# Mutating a minibinder against a DUF4142 protein

The target is a DUF4142 domain-containing protein from Gammaproteobacteria.

Target sequence, possibly a single domain: MNTQLLKTILRASALTACLCAFSLSQVETLTAADYVAMELEARQITLDGVRDRLALLQANAGLDTQLAGDSDTQQQVDDVFQQYGMTLSSALAWATQHRQAIDDYLAQHPAQQAEYDRIARELETVSTQIQALVNQ

Starting binder: NKEEFALYVIELAKKYKEKGETFEIFFTAYINNGVYSLLFDEEPESFEEFLDALRDYVEENIKDEKAREKLLEMIEELR

All structures and binding outcomes here are computed predictions, not measurements.

## The central loop and the helices before it

The N32Q mutant is predicted to bind the target about as well as the starting design, our first incumbent. The binder's N32 lies in the loop after helix 2, against target T46. Glutamine keeps the amide but lengthens the side chain, and it finds no lasting partner. Binder G34 also loses its backbone hydrogen bond to target S127. Neither loss seems to cost much here, and the incumbent stays.

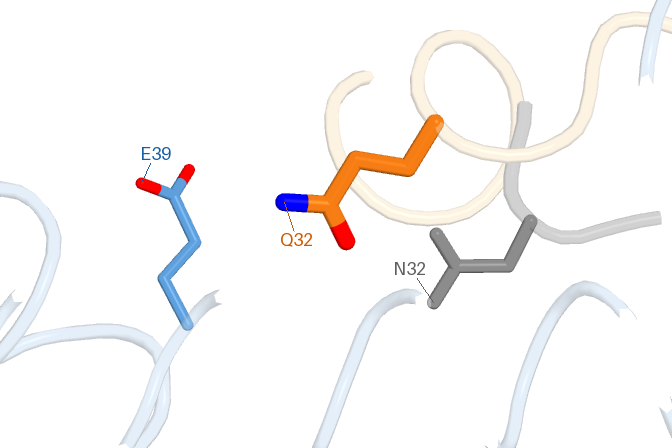
N32Q near target E39, with the old binder overlaid on the new pose, the old side chain in gray, the new one in orange and target residues in blue. Each close-up shows one of several predicted models, with close polar atoms joined by dashes; the text follows the consensus of the predictions, so the two can differ.

Should the binder carry Y8R, its predicted affinity falls sharply. In helix 1, the binder's Y8 rests against target R53, L63, Q66, L67 and D70, hydrogen bonding to R53 and D70. With arginine, no reliable binding arrangement emerges. A flexible, positively charged chain is plausibly a poor substitute for a ring between leucines, especially beside another arginine.

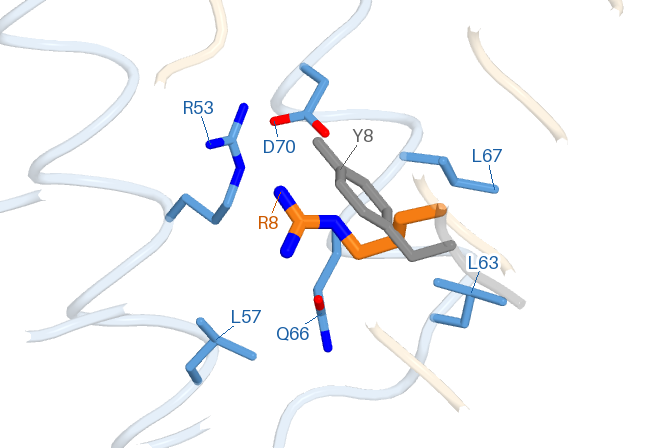
Y8R with target R53, L57, L63, Q66, L67 and D70.

If F27L is engineered into helix 2, the target is expected to find the binder an essentially unchanged partner. Neither phenylalanine nor leucine holds a contact with the target. Nearby, binder T28 picks up target L88 while binder E24 lets go of target L92, perhaps an even trade. The incumbent keeps F27.

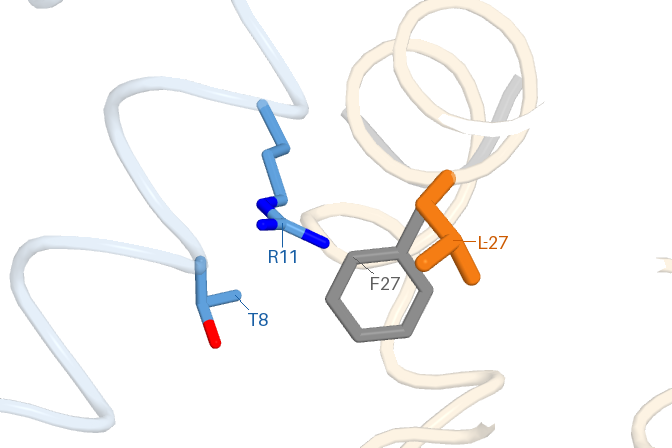
F27L with target T8 and R11.

## Where the loop meets helix 3

The G34S mutant is predicted to bind better, and it becomes the incumbent. Glycine in helix 3 offers only a backbone hydrogen bond to target S127. Serine keeps that bond and also nestles against S127 and I130. As the binder resettles, its T28, N32 and N33 gain contacts with target L88, V50 and L123 respectively, while its Y8 leaves target Q66. A small side chain may fill space that glycine leaves empty, and may steady the helix too.

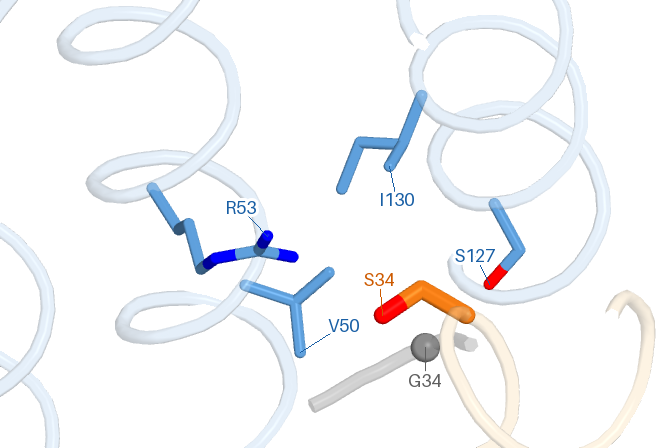
G34S with target V50, R53, S127 and I130.

With I31G added, the binder's affinity is expected to fall. This loop residue has no persistent target contact as either isoleucine or glycine, yet the binder moves. Its Y8 gains a hydrogen bond to target R53, but N32 parts from target V50 and S34 loses its backbone bond to target S127. Glycine may loosen a loop that positions these neighbors, so I31 stays.

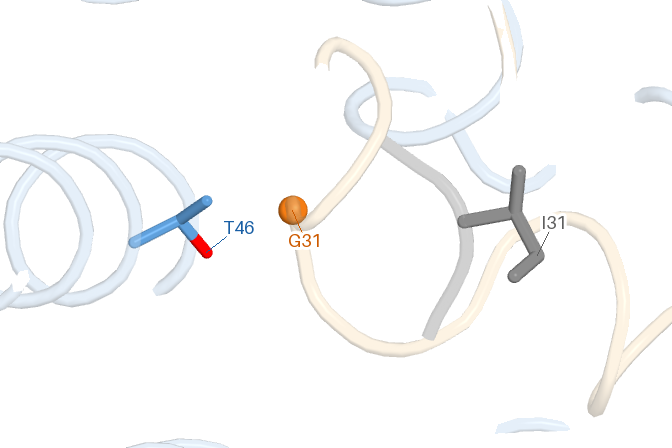
I31G near target T46, with the old binder overlaid on the new pose.

Put N32I into the incumbent, and the target is predicted to find it a far looser partner. The loop asparagine sits against target V50, whereas isoleucine meets target A12. In the altered pose, binder L7 and E11 reach target L63 and binder L12 reaches target L67. However, binder E11 loses L67, I25 loses target S89, and S34 loses its backbone bond to target S127. Since glutamine was tolerated in the starting design, this loop may prefer a polar amide to a branched hydrophobic group.

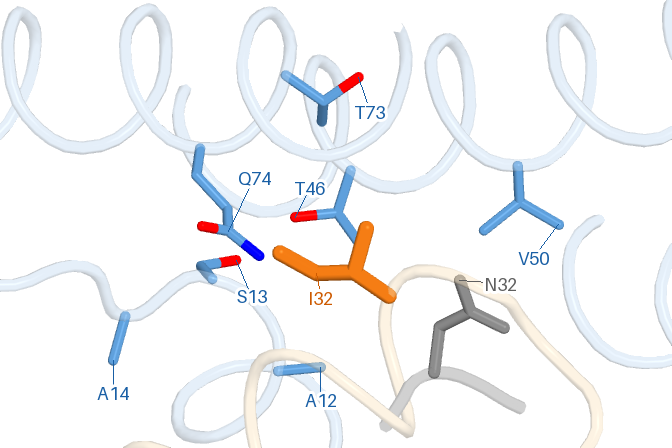
N32I with target A12, T46, V50 and Q74, the old binder overlaid on the new pose.

The N33P mutant binds about equally well, according to the prediction. At the start of helix 3, the binder's N33 touches target L123 and S127, and proline retains only L123 as the binder adjusts its position. Proline often fits a helix's first turn, which could explain the tolerance. The incumbent is unchanged.

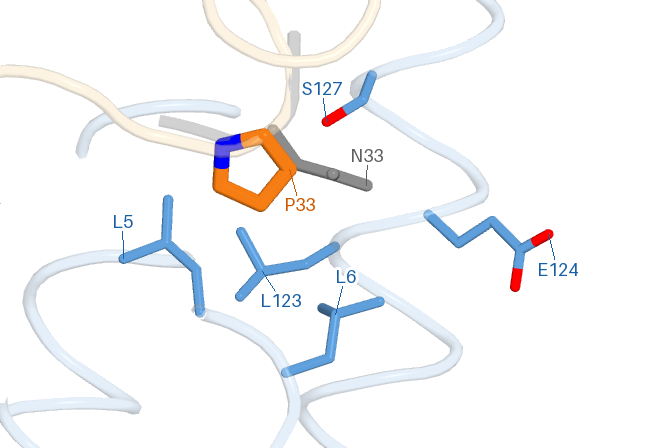
N33P with target L123, E124 and S127.

## Helix 1 and the N-terminus

Should the binder carry Y8H, its computed affinity drops steeply. The incumbent's tyrosine lies across target R53, L63, L67 and D70 and hydrogen bonds to D70. The histidine mutant has no trustworthy bound pose. Its smaller, more polar ring may be unable to cover the leucines while reaching the aspartate.

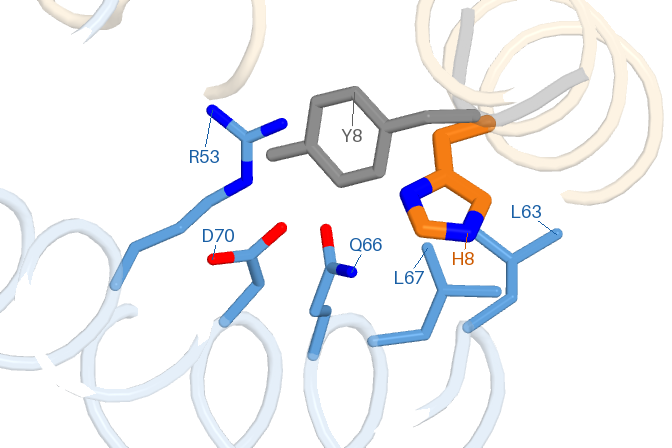
Y8H overlaid on the incumbent's pose, with target R53, L63, Q66, L67 and D70.

Engineering in Y8W gives the target a much looser predicted partner. Tryptophan keeps all of tyrosine's contacts, including the hydrogen bond to target D70, but the binder is displaced. Its L7 gains target L63, while its T28 loses target L88, N33 loses target L123 and S34 loses the backbone bond to target S127. The larger ring seems to fit locally at the expense of the other helices.

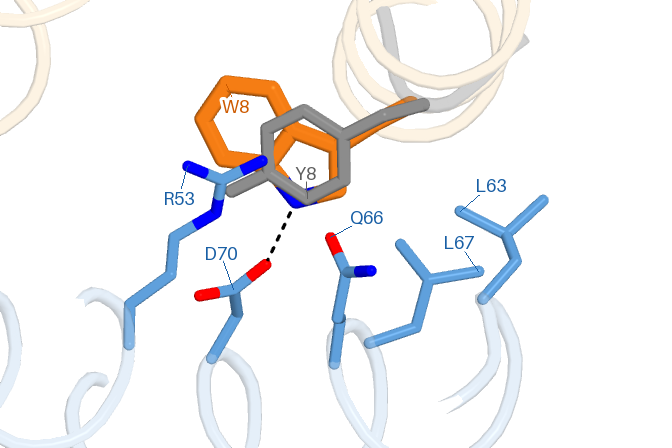
Y8W with target R53, L63, Q66, L67 and D70.

The E4K mutant is predicted to bind worse. The glutamate in helix 1 only grazes target L57, A61 and Q66, and lysine makes no sustained contact. Binder N1 gains backbone hydrogen bonds to target L133 and V134, and binder E11 gains target L63, but these do not compensate. The contacts leave the decline unexplained, though reversing the charge near a helix's N-terminus can destabilize it. E4 stays.

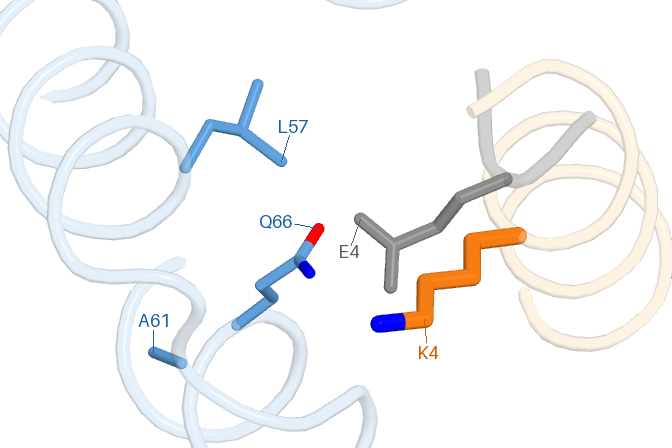
E4K with target L57, A61 and Q66.

With Y8L, the binder's affinity is expected to fall a long way. Tyrosine's contacts with target R53, L63, L67 and D70 give way to a complex that cannot be placed with confidence. Leucine could suit the target's leucines, but it has neither a flat ring nor a hydrogen bond donor for D70. Hydrophobicity alone appears insufficient.

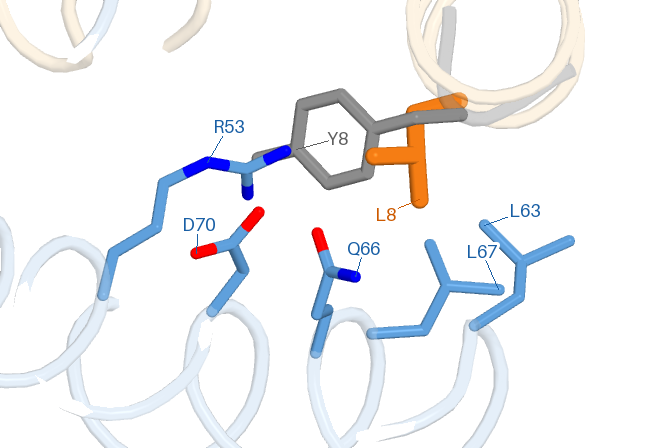
Y8L with target R53, L63, Q66, L67 and D70.

If N1I goes into the binder, the target is predicted to hold it far more loosely. The terminal asparagine just brushes target L133 and V134. Isoleucine makes fuller contact with V134, and binder S34 gains a hydrogen bond to target R53. These gains do not account for the outcome, and the incumbent keeps N1.

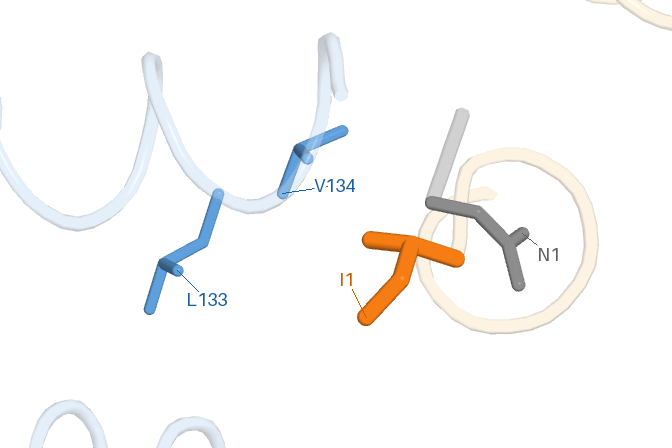
N1I with target L133 and V134.

## Helix 2 and the ring at position 8

The A29L mutant is expected to bind worse than the incumbent. Alanine in helix 2 makes only glancing contact with target Q74 and L88, while leucine presses against both. More contact brings no benefit here, and the reason is unclear. The space may simply suit a small residue.

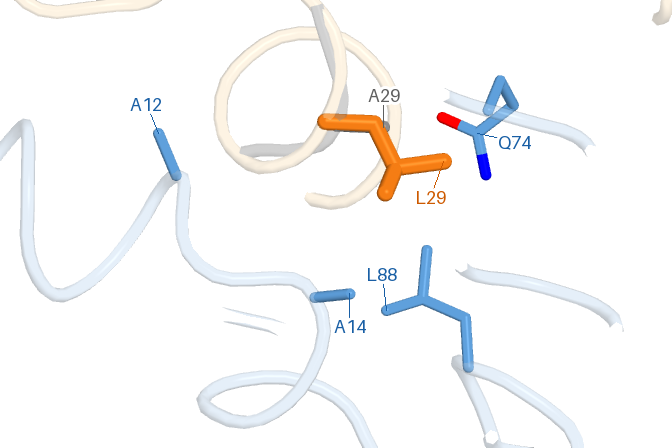
A29L with target A12, A14, Q74 and L88, the old binder overlaid on the new pose.

Should the binder carry Y8F, its predicted affinity falls. Phenylalanine still lies against target R53, L63, L67 and D70 and adds Q66, while a change in pose brings binder Y30 against target Q74. Without the hydroxyl, though, the hydrogen bond to D70 is gone. The setback is milder than for R, H, W or L, suggesting that the six-membered ring supplies the fit and the hydroxyl adds to it.

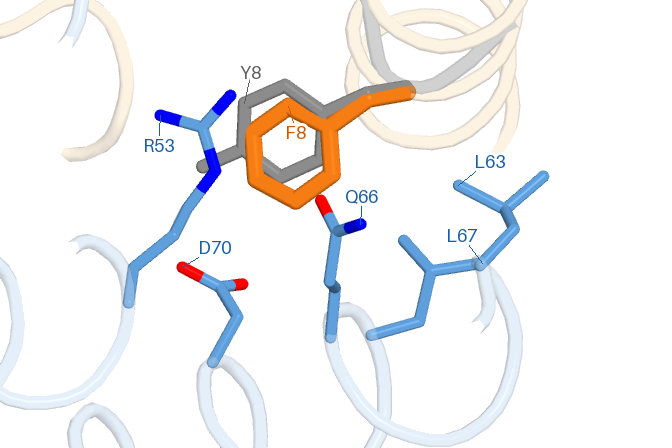
Y8F with target R53, L63, Q66, L67 and D70, the old binder overlaid on the new pose.

Introduce Y30F, and the target is expected to find the binder a looser partner. This helix 2 tyrosine skims target Q74, and phenylalanine makes no regular contact. The binder repositions: its N32 trades target V50 for T46, S34 trades target I130 for V50, N33 loses target L123, and L12 gains target L67. The hydroxyl may help set how the loop and helix 3 meet the target, so Y30 stays.

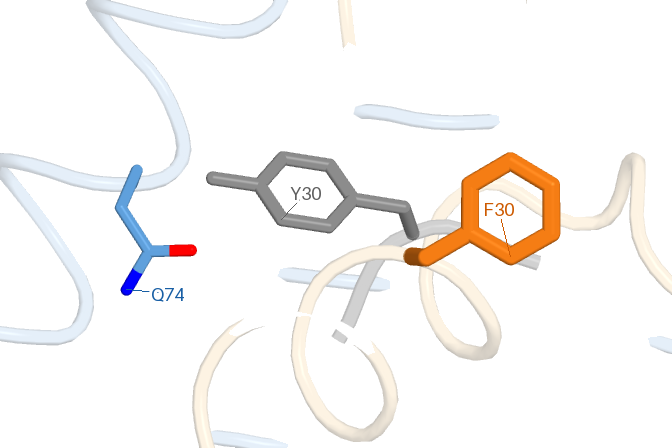
Y30F with target Q74.

## Helix 3 and helix 1

The L38I mutant is predicted to bind better, and it takes over as the incumbent. In helix 3, leucine and isoleucine both lie against target Q131 and V134, so no new partner explains the gain. Isoleucine is similarly hydrophobic but branches closer to the backbone, which may fit this surface more snugly.

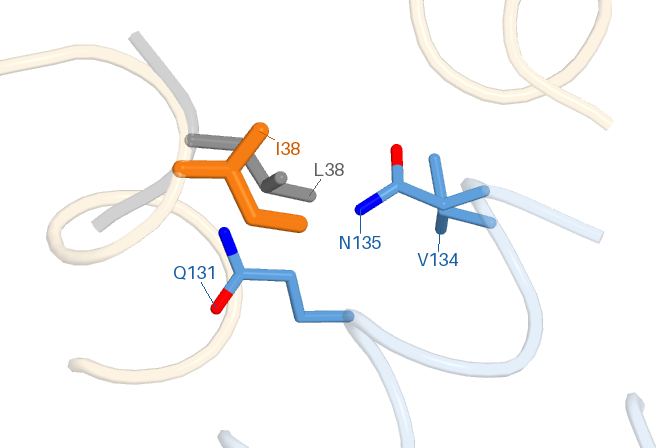
L38I with target Q131, V134 and N135.

When the new incumbent carries Y8R, its computed affinity falls sharply. Tyrosine still sits against target R53, L63, L67 and D70 with its hydrogen bond to D70, and arginine again yields no dependable pose. The changes in helix 3 apparently cannot make up for losing the ring, and Y8 stays.

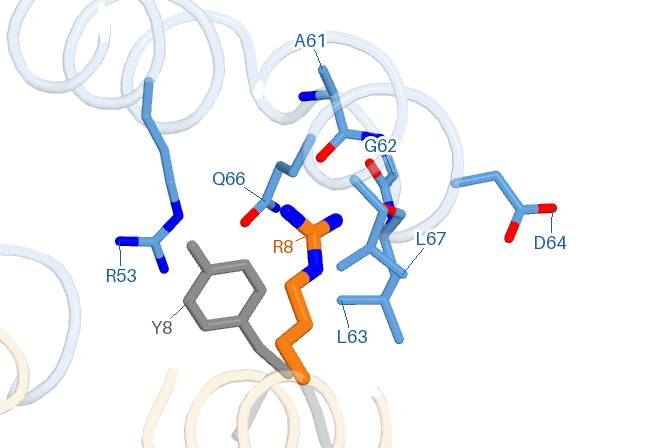
Y8R overlaid on the incumbent's pose, with target R53, L63, Q66 and L67.

## The interface as a whole

The best design is G34S + L38I, with a confidently modeled interface and much stronger predicted binding than the starting design.

Final binder: NKEEFALYVIELAKKYKEKGETFEIFFTAYINNSVYSILFDEEPESFEEFLDALRDYVEENIKDEKAREKLLEMIEELR

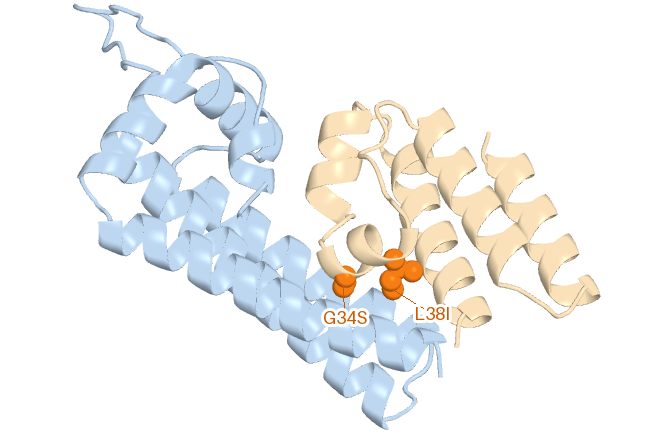
The final complex, with the target in pale blue, the binder in pale orange and the side chains that differ from the start as orange spheres.

Above all, the predictions favor tyrosine at binder position 8, with its ring against target R53, L63 and L67 and its hydroxyl bonded to D70. In helix 3, they favor a small serine at 34 against target S127 and a hydrophobic isoleucine at 38 against target Q131 and V134.

Other contacts surround these positions in the final model. Binder K2 and F5 meet target V134, K2 through a backbone hydrogen bond as well. Binder E4 hydrogen bonds to target Q66, and E11 rests on target L67. Binder I25 and T28 cover the patch formed by target L88, S89 and L92, while N33 touches target L123 and bonds to S127. Of these supporting residues, only E4 and N33 were mutated.

The predictions tolerate leucine at binder position 27, proline at 33 and, in the starting design, glutamine at 32. They disfavor every tested replacement of Y8, isoleucine at 1 or 32, leucine at 29, lysine at 4, glycine at 31 and loss of the Y30 hydroxyl. Overall, they favor modest adjustments of shape along helix 3 over extra hydrophobic bulk at the edges of the interface.